Client: The target is a type II toxin-antitoxin system RelE/ParE family toxin from Bacteroidota, possibly just one domain of it: MVEIRWLKEALDDMKDIHGYIARDSKSYARRQVVQLTDKVQILKTRILIGKIVEEVSREDIREIVHGHYRIIYRIVNDKRVDVLFVHHGARDIHRRLKDV

The starting binder is an antibody Fv: VH: QVQLKESGPGLVAPSQSLSITCTVSGFSLTSYYDHWVRQPPGKGLEWLGVIWYDGDTAYNSALMSRLSINRDNSKSQVFLKLNSLQTDDTAIYYCARADKELKYSIDYWGQGTLVTVSA VL: DIQMTQSPASLSASVGETVTITCRASENIDLPLAWYQHKQGKSPQLLVYNAMFLDEGVPSRFSGSGSGTQFSLKINSLQPEDFGSYYCQHSENGIFTFGGGTKLEIK

Predicted structure:
Amino acid sequence: MVEIRWLKEALDDMKDIHGYIARDSKSYARRQVVQLTDKVQILKTRILIGKIVEEVSREDIREIVHGHYRIIYRIVNDKRVDVLFVHHGARDIHRRLKDV
Amino acid sequence: QVQLKESGPGLVAPSQSLSITCTVSGFSLTSYYDHWVRQPPGKGLEWLGVIWYDGDTAYNSALMSRLSINRDNSKSQVFLKLNSLQTDDTAIYYCARADKELKYSIDYWGQGTLVTVSA
Amino acid sequence: DIQMTQSPASLSASVGETVTITCRASENIDLPLAWYQHKQGKSPQLLVYNAMFLDEGVPSRFSGSGSGTQFSLKINSLQPEDFGSYYCQHSENGIFTFGGGTKLEIK
Repeated sequence: MVEIRWLKEALDDMKDIHGYIARDSKSYARRQVVQLTDKVQILKTRILIGKIVEEVSREDIREIVHGHYRIIYRIVNDKRVDVLFVHHGARDIHRRLKDV
Repeated sequence: QVQLKESGPGLVAPSQSLSITCTVSGFSLTSYYDHWVRQPPGKGLEWLGVIWYDGDTAYNSALMSRLSINRDNSKSQVFLKLNSLQTDDTAIYYCARADKELKYSIDYWGQGTLVTVSA
Repeated sequence: DIQMTQSPASLSASVGETVTITCRASENIDLPLAWYQHKQGKSPQLLVYNAMFLDEGVPSRFSGSGSGTQFSLKINSLQPEDFGSYYCQHSENGIFTFGGGTKLEIK
């Protein structure tokens, strides 16, 4: 019963992921963005399932990993999480975490 | 080729039961969701229910006392049954498929079958 | 249960125009929202999945946007084949909810 709110940056990340993969395979691009969306659905019932993001070490900033992607979310309260961004694990994340 | 085809009775009297068979080809029922959707004349699409790839079911809460969905995997068939028909159950009935991993949307629809409930 | 409200219920437009159809959820839904096209005498066809991604083969003049409670389908430069009905659909726990539909007619 937890509300999931996708912030604009996270939606833009999903578009970028799809666009990059779709250059080679539209089918694989679709599977990736649907699977990322599906991973986030777990947070409706299990907001603590993600690991604390080590770069910030805050109890309210957590991640779920899917393949090479880190889905970074914030626990706003016991009824709401915000998906902050979907980040490729090979890329430097520190600039994105600066304003968390 | 992926196909879904509905076969129904056409005309049914009120208070009777409706049975519609969806015959699928080009995929296995154990790897997909099968959804049922109807459209009453002059109205929009109404979701009726689903049978999961593993055989579990869920139904539209407004209809669940009258509705059942079953399947026979060996015959590639899914069955819709709606009891205690009223005239407002007149509609085109569709079966439709969603991929196990792409489950949030329908990727293939049947052609639909018109069922008229009339005395 | 979540209700999906589409607007407008009907819309008249000319070939070459740009139109926008909206779908509003009664509660915040996250991303699993689809758009379908349904032409008279045909089966519905998927246009957009997860609010913003085009199904394979859908022309790029279609686009979806939104999240939360407010979603839109935009059709740039309408073509004759685009006239028909459009439905949004939300999915939650295997349960589908359709919007009431928007009928797009030639002016």

Where do they meet?

Consultant: On a helical face bearing the toxin's Met14, His18, Arg30, Arg31, Val34, Thr37 and Asp38, and along a strand from Glu3 to Trp6. H: and L: mark the antibody's heavy and light chains, each numbered sequentially; unprefixed residues are the toxin's. All structures and outcomes here are computed predictions, not measurements.

Client: What does H:Glu101Asp/H:Leu102Asp/L:Pro32Ile do?

Consultant: It is predicted to bind better, and all three swaps stay. In CDR-H3, H:Asp101 keeps the salt bridge to Arg31, while H:Asp102 adds one to Arg30 where leucine only packed. Acids plausibly suit this basic patch, although H:Asp99 loses Arg31. In CDR-L1, L:Ile32 touches Gln41, whereas proline touched Thr37. No swap can be credited alone.

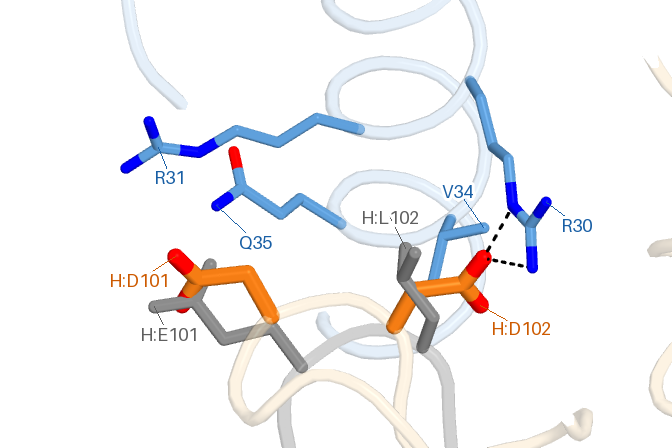
H:Leu102Asp and H:Glu101Asp near Arg30, Arg31 and Val34, with old side chains gray, new ones orange and target residues blue. Here and below, any dashes link polar atoms that lie close in one sampled model; a bond that most other predictions lack is treated as absent in the text.

Client: And L:Asp30Gly/L:Asp55Phe on top?

Consultant: That ranks higher and becomes the best design so far. L:Gly30 gives up hydrogen bonds to Trp6 and Gln41. In CDR-L2, L:Phe55 lies against Arg30 instead of forming a salt bridge, and H:Asp107 takes up that role. Arg30 may favor having both an aromatic neighbor and acidic partners.

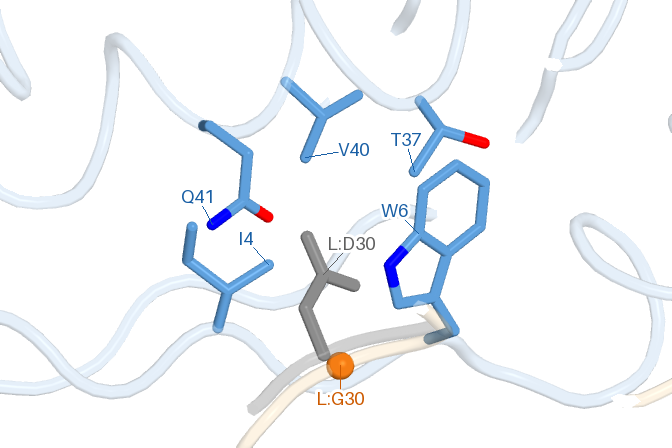
L:Asp30Gly beside Ile4, Trp6 and Gln41.

Client: How about H:Ser105Trp/L:Asn28Lys?

Consultant: Predicted binding is worse. H:Trp105 reaches Val34 and L:Lys28 pairs with Glu3, but the asparagine's hydrogen bond to the Ile4 backbone goes, as does H:Asp107's bridge to Arg30. Those losses may outweigh the gains.

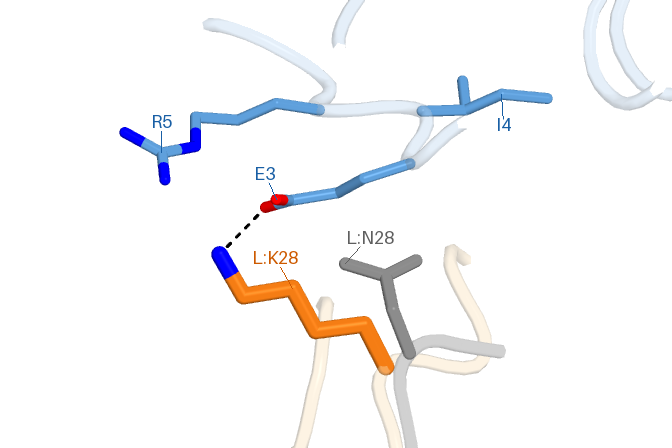
L:Asn28Lys beside Glu3, Ile4 and Arg5.

Client: What about H:Asp102Leu/L:Leu31Met/L:Ile32Pro?

Consultant: It ranks far lower. Arg30 loses its bridges to H:Asp102 and H:Asp107. L:Met31 trades Leu11 for Met14 and Thr37, and L:Asn28 loses its hydrogen bond to Glu3. L:Pro32 touches the same residues as isoleucine, but its constrained backbone might reshape CDR-L1.

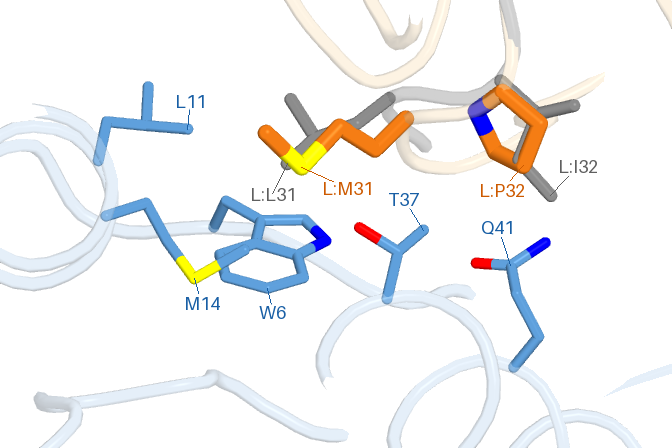
L:Leu31Met and L:Ile32Pro near Trp6, Leu11, Met14, Thr37 and Gln41.

Client: And H:Asp102Asn/L:Phe53Arg/L:Glu92Asp?

Consultant: This is predicted to bind far worse, with no reliable placement from which to read new contacts. Previously H:Asp102 paired with Arg30, L:Glu92 in CDR-L3 paired with Lys44, and L:Phe53 nestled among Met14, Lys15, His18 and Val33. Arginine may be ill suited to that partly greasy, partly basic spot.

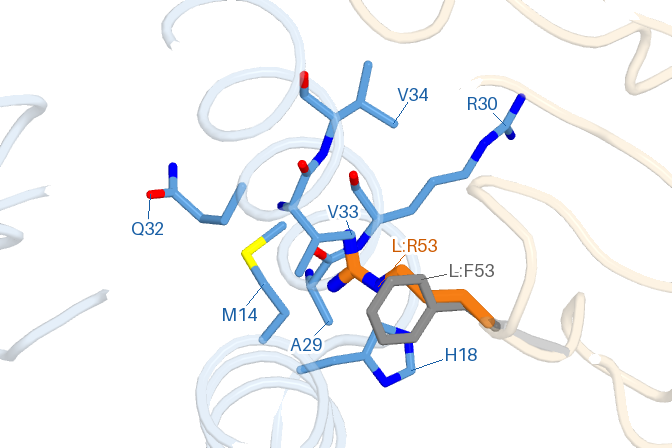
L:Phe53Arg, overlaid on the earlier design's pose, near Met14, His18 and Val33.

Client: What happens with H:Asp102Leu/L:Leu31Met/L:Phe55Leu?

Consultant: It ranks about level, so the best design so far stands. Both bridges to Arg30 go again, but H:Leu102 covers Arg30, Arg31 and Val34, L:Leu55 still touches Arg30, and H:Ser105 hydrogen-bonds to it. L:Met31 keeps Trp6 and Leu11, adding Met14. Those bridges therefore look replaceable, which casts suspicion on L:Pro32 in the earlier design sharing two of these swaps.

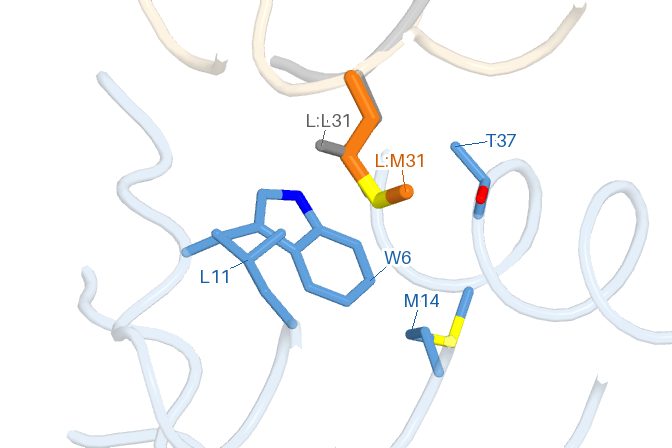
L:Leu31Met among Trp6, Leu11 and Met14.

Client: And H:Asp102Leu/H:Tyr104Trp/L:Phe55Asp?

Consultant: The design ranks lower. H:Trp104 adds contact with Thr37 but lacks tyrosine's hydrogen bond to Asp38. L:Asp55 only grazes Arg30, so that arginine loses its aromatic neighbor along with both salt bridges. Either site could explain the drop.

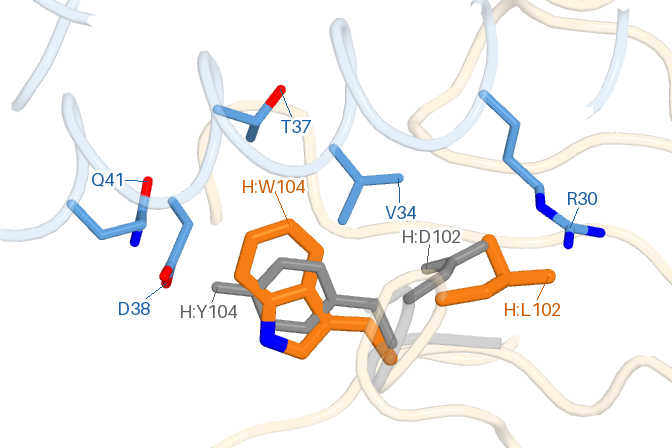
H:Tyr104Trp and H:Asp102Leu near Arg30, Val34, Thr37 and Asp38.

Client: How does L:Asn28Gln/L:Phe53Val/L:Glu56Tyr fare?

Consultant: Far worse, by prediction. Small L:Val53 retains only His18, leaving Met14, Lys15 and Val33, and L:Gln28 holds Glu3 but misses the Ile4 backbone. L:Tyr56 spreads from Lys26 to Ser27 and Arg30, apparently without compensating.

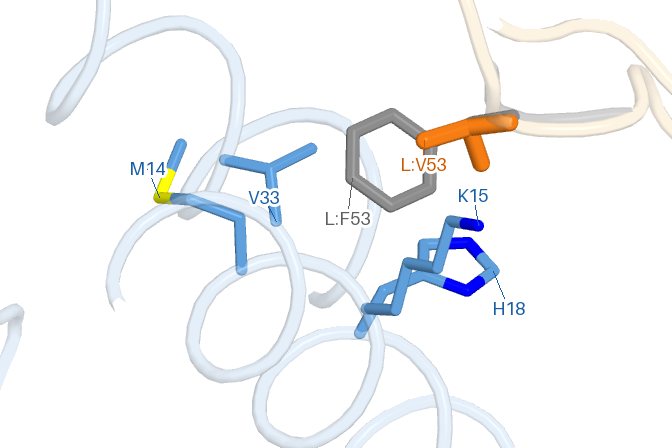
L:Phe53Val facing Met14, Lys15, His18 and Val33.

Client: What about H:Asp107Tyr/L:Tyr49Asp/L:Asn50His?

Consultant: It is predicted to bind worse. Framework residue L:Asp49 bridges to Arg30 but abandons tyrosine's hydrogen bond to His18, and L:His50 touches Thr37 without asparagine's hydrogen bond. H:Tyr107 offers Arg30 a hydrogen bond in place of a charge, while H:Asp102 and H:Lys103 lose their salt bridges. One new charge pair seems poor repayment.

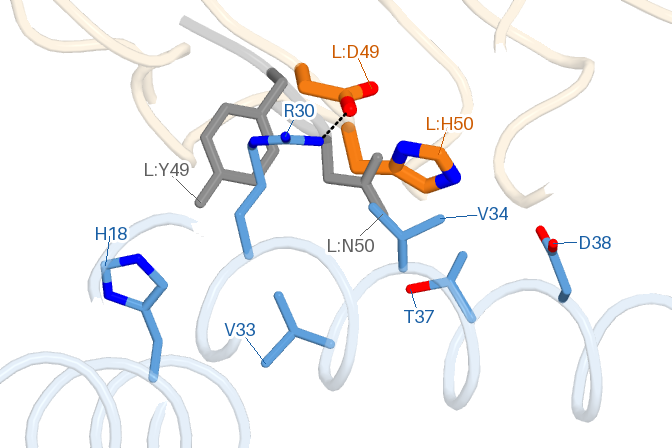
L:Tyr49Asp and L:Asn50His near His18, Arg30, Val34 and Thr37.

Client: And H:Trp52Asp/H:Asp102Asn/H:Lys103Pro?

Consultant: Predicted binding is essentially unchanged, and the swaps are not kept. H:Asn102 rests on Arg30 without a salt bridge, though H:Ser105 adds a hydrogen bond there. H:Pro103 forfeits lysine's bridge to Asp38, suggesting it is dispensable. H:52, in CDR-H2, makes no lasting contact either way.

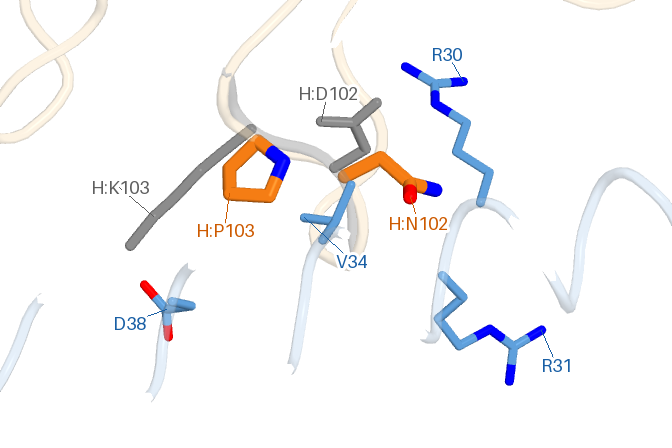
H:Asp102Asn and H:Lys103Pro near Arg30, Val34 and Asp38.

Client: What comes of L:Asn28Leu/L:Leu31Ile/L:Tyr49Arg?

Consultant: It ranks much lower. L:Arg49 loses His18 and Val34 and sets a positive charge beside Arg30, probably repelling it. L:Leu28 cannot make asparagine's hydrogen bonds, and L:Ile31 merely brushes Trp6 and Leu11, where leucine packed.

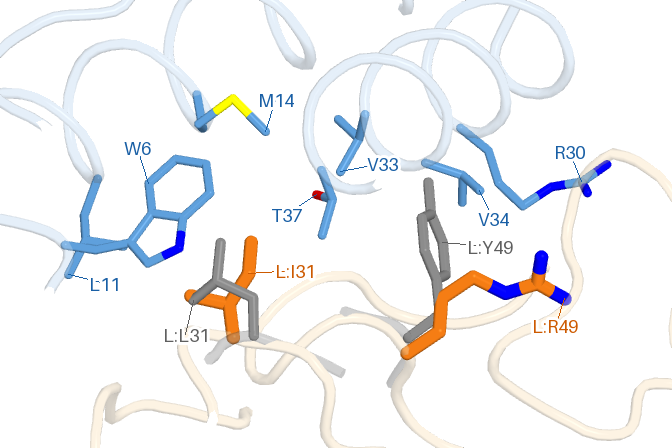
L:Tyr49Arg and L:Leu31Ile near Trp6, Leu11, Arg30 and Val34.

Client: And H:Tyr104Trp/L:Asn28His/L:Gly30Arg?

Consultant: Predicted binding falls steeply. H:Trp104 touches more of the helix but again lacks the Asp38 hydrogen bond, and L:His28 misses the Ile4 backbone. L:Arg30 reaches Ile4 and Gln41, unlike glycine, yet sits close to positively charged Lys44, a likely cost.

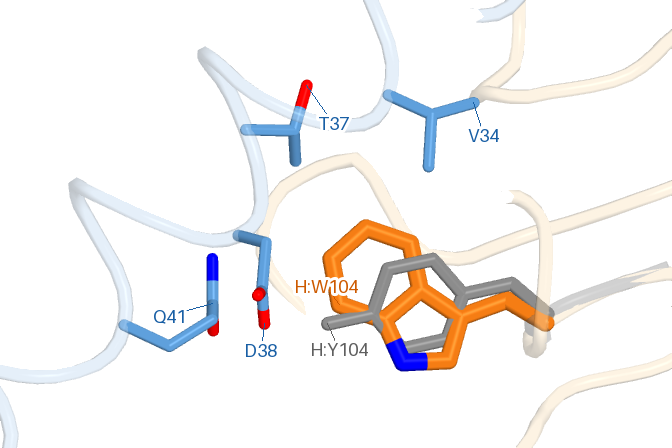
H:Tyr104Trp against Val34, Thr37, Asp38 and Gln41.

Client: How about H:Asp102Ala/H:Asp107Tyr/L:Met52Trp?

Consultant: This one ranks lower. H:Ala102 hardly reaches Arg30 or Val34, and H:Tyr107 only leans on Arg30. L:Glu56 picks up a bridge to that arginine, perhaps too little for the two lost. L:Trp52 contacts Lys15 just as methionine did.

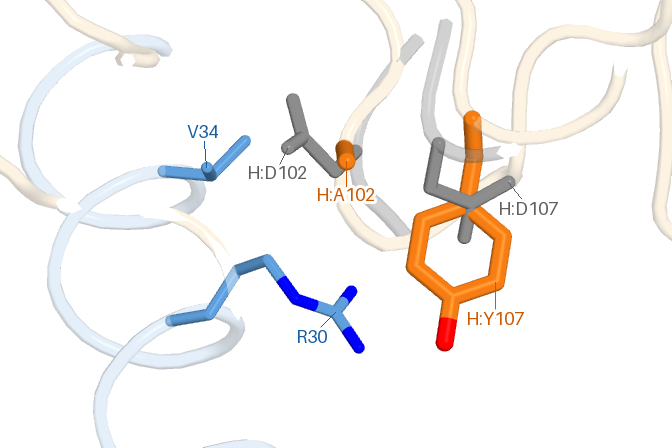
H:Asp102Ala and H:Asp107Tyr beside Arg30 and Val34.

Client: And L:Gly30Ile/L:Phe53Ile?

Consultant: It is predicted to bind much worse. L:Ile30 gains contact with Ile4, Trp6, Gln41 and Lys44, while L:Ile53 loses Met14 and Val33. A branched side chain may fail to replace the flat ring, or bulk at L:30 may displace its loop, since L:Ile32 leaves Thr37.

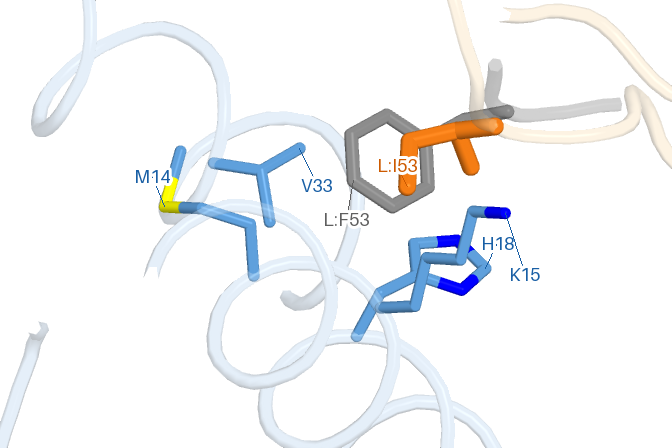
L:Phe53Ile facing Met14, Lys15, His18 and Val33.

Client: What does H:Tyr104Phe/H:Ser105Gly do?

Consultant: It ranks lower. H:Phe104 still packs along the helix but has no hydroxyl for Asp38. The serine scarcely touched Arg30, so the missing hydroxyl is the likelier cause, though glycine could also loosen CDR-H3.

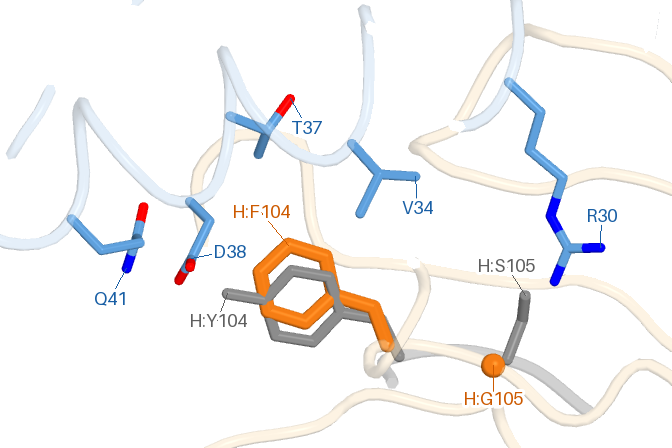
H:Tyr104Phe and H:Ser105Gly near Arg30, Val34 and Asp38.

Client: And H:Asp102Gln/L:Phe53Tyr/L:Glu56Tyr?

Consultant: The prediction is for far worse binding. H:Gln102 hydrogen-bonds to Arg30 instead of pairing charges, and L:Tyr56 again extends to Ser27 and Arg30. L:Tyr53 bonds to the Met14 backbone but loses Lys15. These modest changes don't readily explain so large a drop.

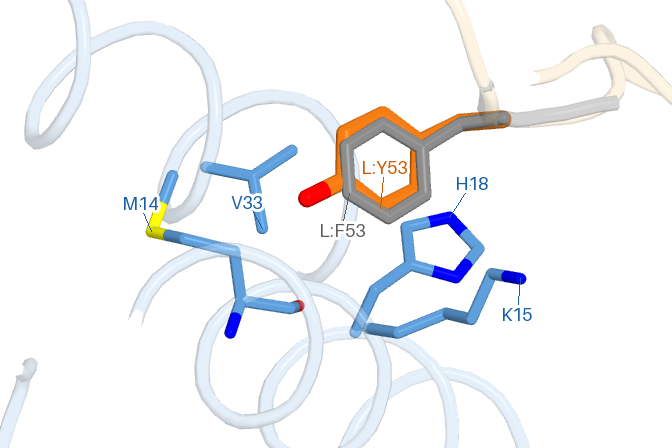
L:Phe53Tyr among Met14, Lys15, His18 and Val33.

Client: What about H:Tyr32Val/H:Tyr33Asp/H:Asp54Glu?

Consultant: It ranks higher and is now the best design so far. These CDR-H1 and CDR-H2 positions make no lasting contact with the toxin before or after, so contacts don't explain the gain.

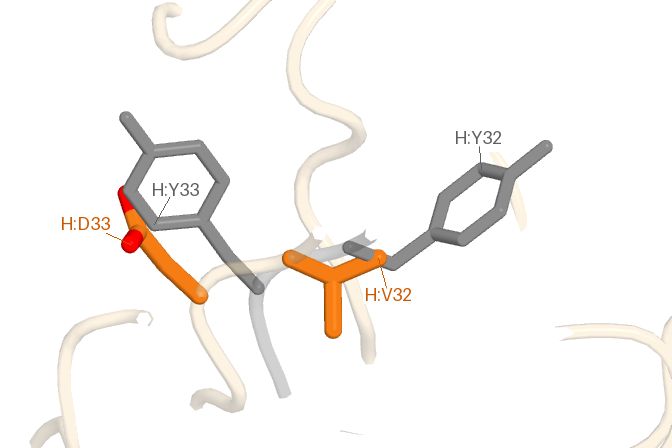
H:Tyr32Val and H:Tyr33Asp, with no target residue close enough to draw.

Client: And H:Asp102Glu/H:Tyr104Phe/L:Tyr49His on that design?

Consultant: It is predicted to bind worse. The longer H:Glu102 bridges both Arg30 and Arg31, but leaves Val34, and H:Asp101 loses its own bridge. H:Phe104 drops the Asp38 hydrogen bond, and L:His49 loses His18 and Val34. Both tyrosines seem hard to replace.

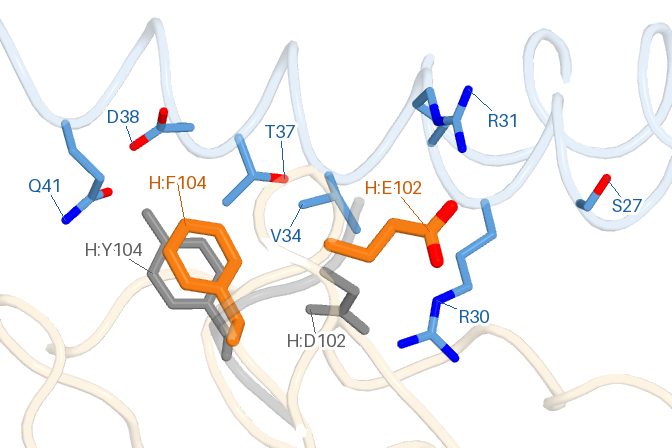
H:Asp102Glu and H:Tyr104Phe near Arg30, Arg31, Val34 and Asp38.

Client: Which design is best overall?

Consultant: The one carrying H:Tyr32Val/H:Tyr33Asp/H:Asp54Glu/H:Glu101Asp/H:Leu102Asp and L:Asp30Gly/L:Pro32Ile/L:Asp55Phe. It ranks far higher than the start, and its predicted interface is confident.

Its sequence is: VH: QVQLKESGPGLVAPSQSLSITCTVSGFSLTSVDDHWVRQPPGKGLEWLGVIWYEGDTAYNSALMSRLSINRDNSKSQVFLKLNSLQTDDTAIYYCARADKDDKYSIDYWGQGTLVTVSA VL: DIQMTQSPASLSASVGETVTITCRASENIGLILAWYQHKQGKSPQLLVYNAMFLFEGVPSRFSGSGSGTQFSLKINSLQPEDFGSYYCQHSENGIFTFGGGTKLEIK

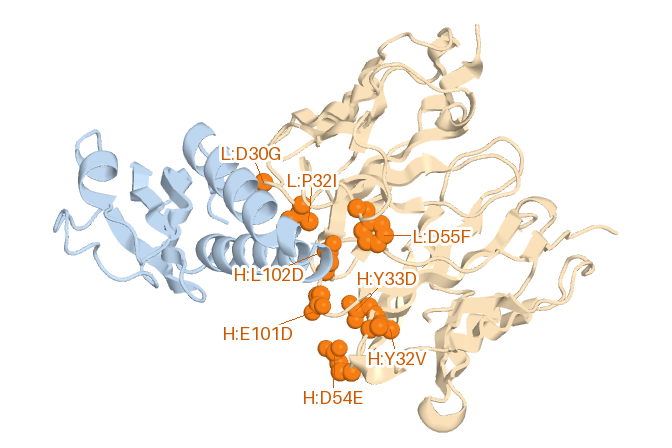
The whole final complex, with the target pale blue, the binder pale orange and side chains that differ from the start as orange spheres.

Client: So what does this target want?

Consultant: The predictions favor aromatic side chains on the helical face: L:Phe53 among Met14, Lys15, His18 and Val33, L:Tyr49 bonding to His18, and H:Tyr104 lying on Val34 with its hydroxyl on Asp38. At the strand, they favor L:Asn28 bonding to Glu3, tiny L:Gly30, and leucine or methionine at L:31 against Trp6 and Leu11. Around Arg30 and Arg31, they favor aspartates at H:101, H:102 and H:107 with a nonpolar residue at L:55, although H:102 sometimes tolerates leucine or asparagine.

They disfavor positive charge beside Arg30 or Lys44, bulk at L:30, a return to proline at L:32, and replacing L:Asn28 or those three helix-facing aromatics, even when contacts are gained. Since swaps always came in groups, each preference remains an inference.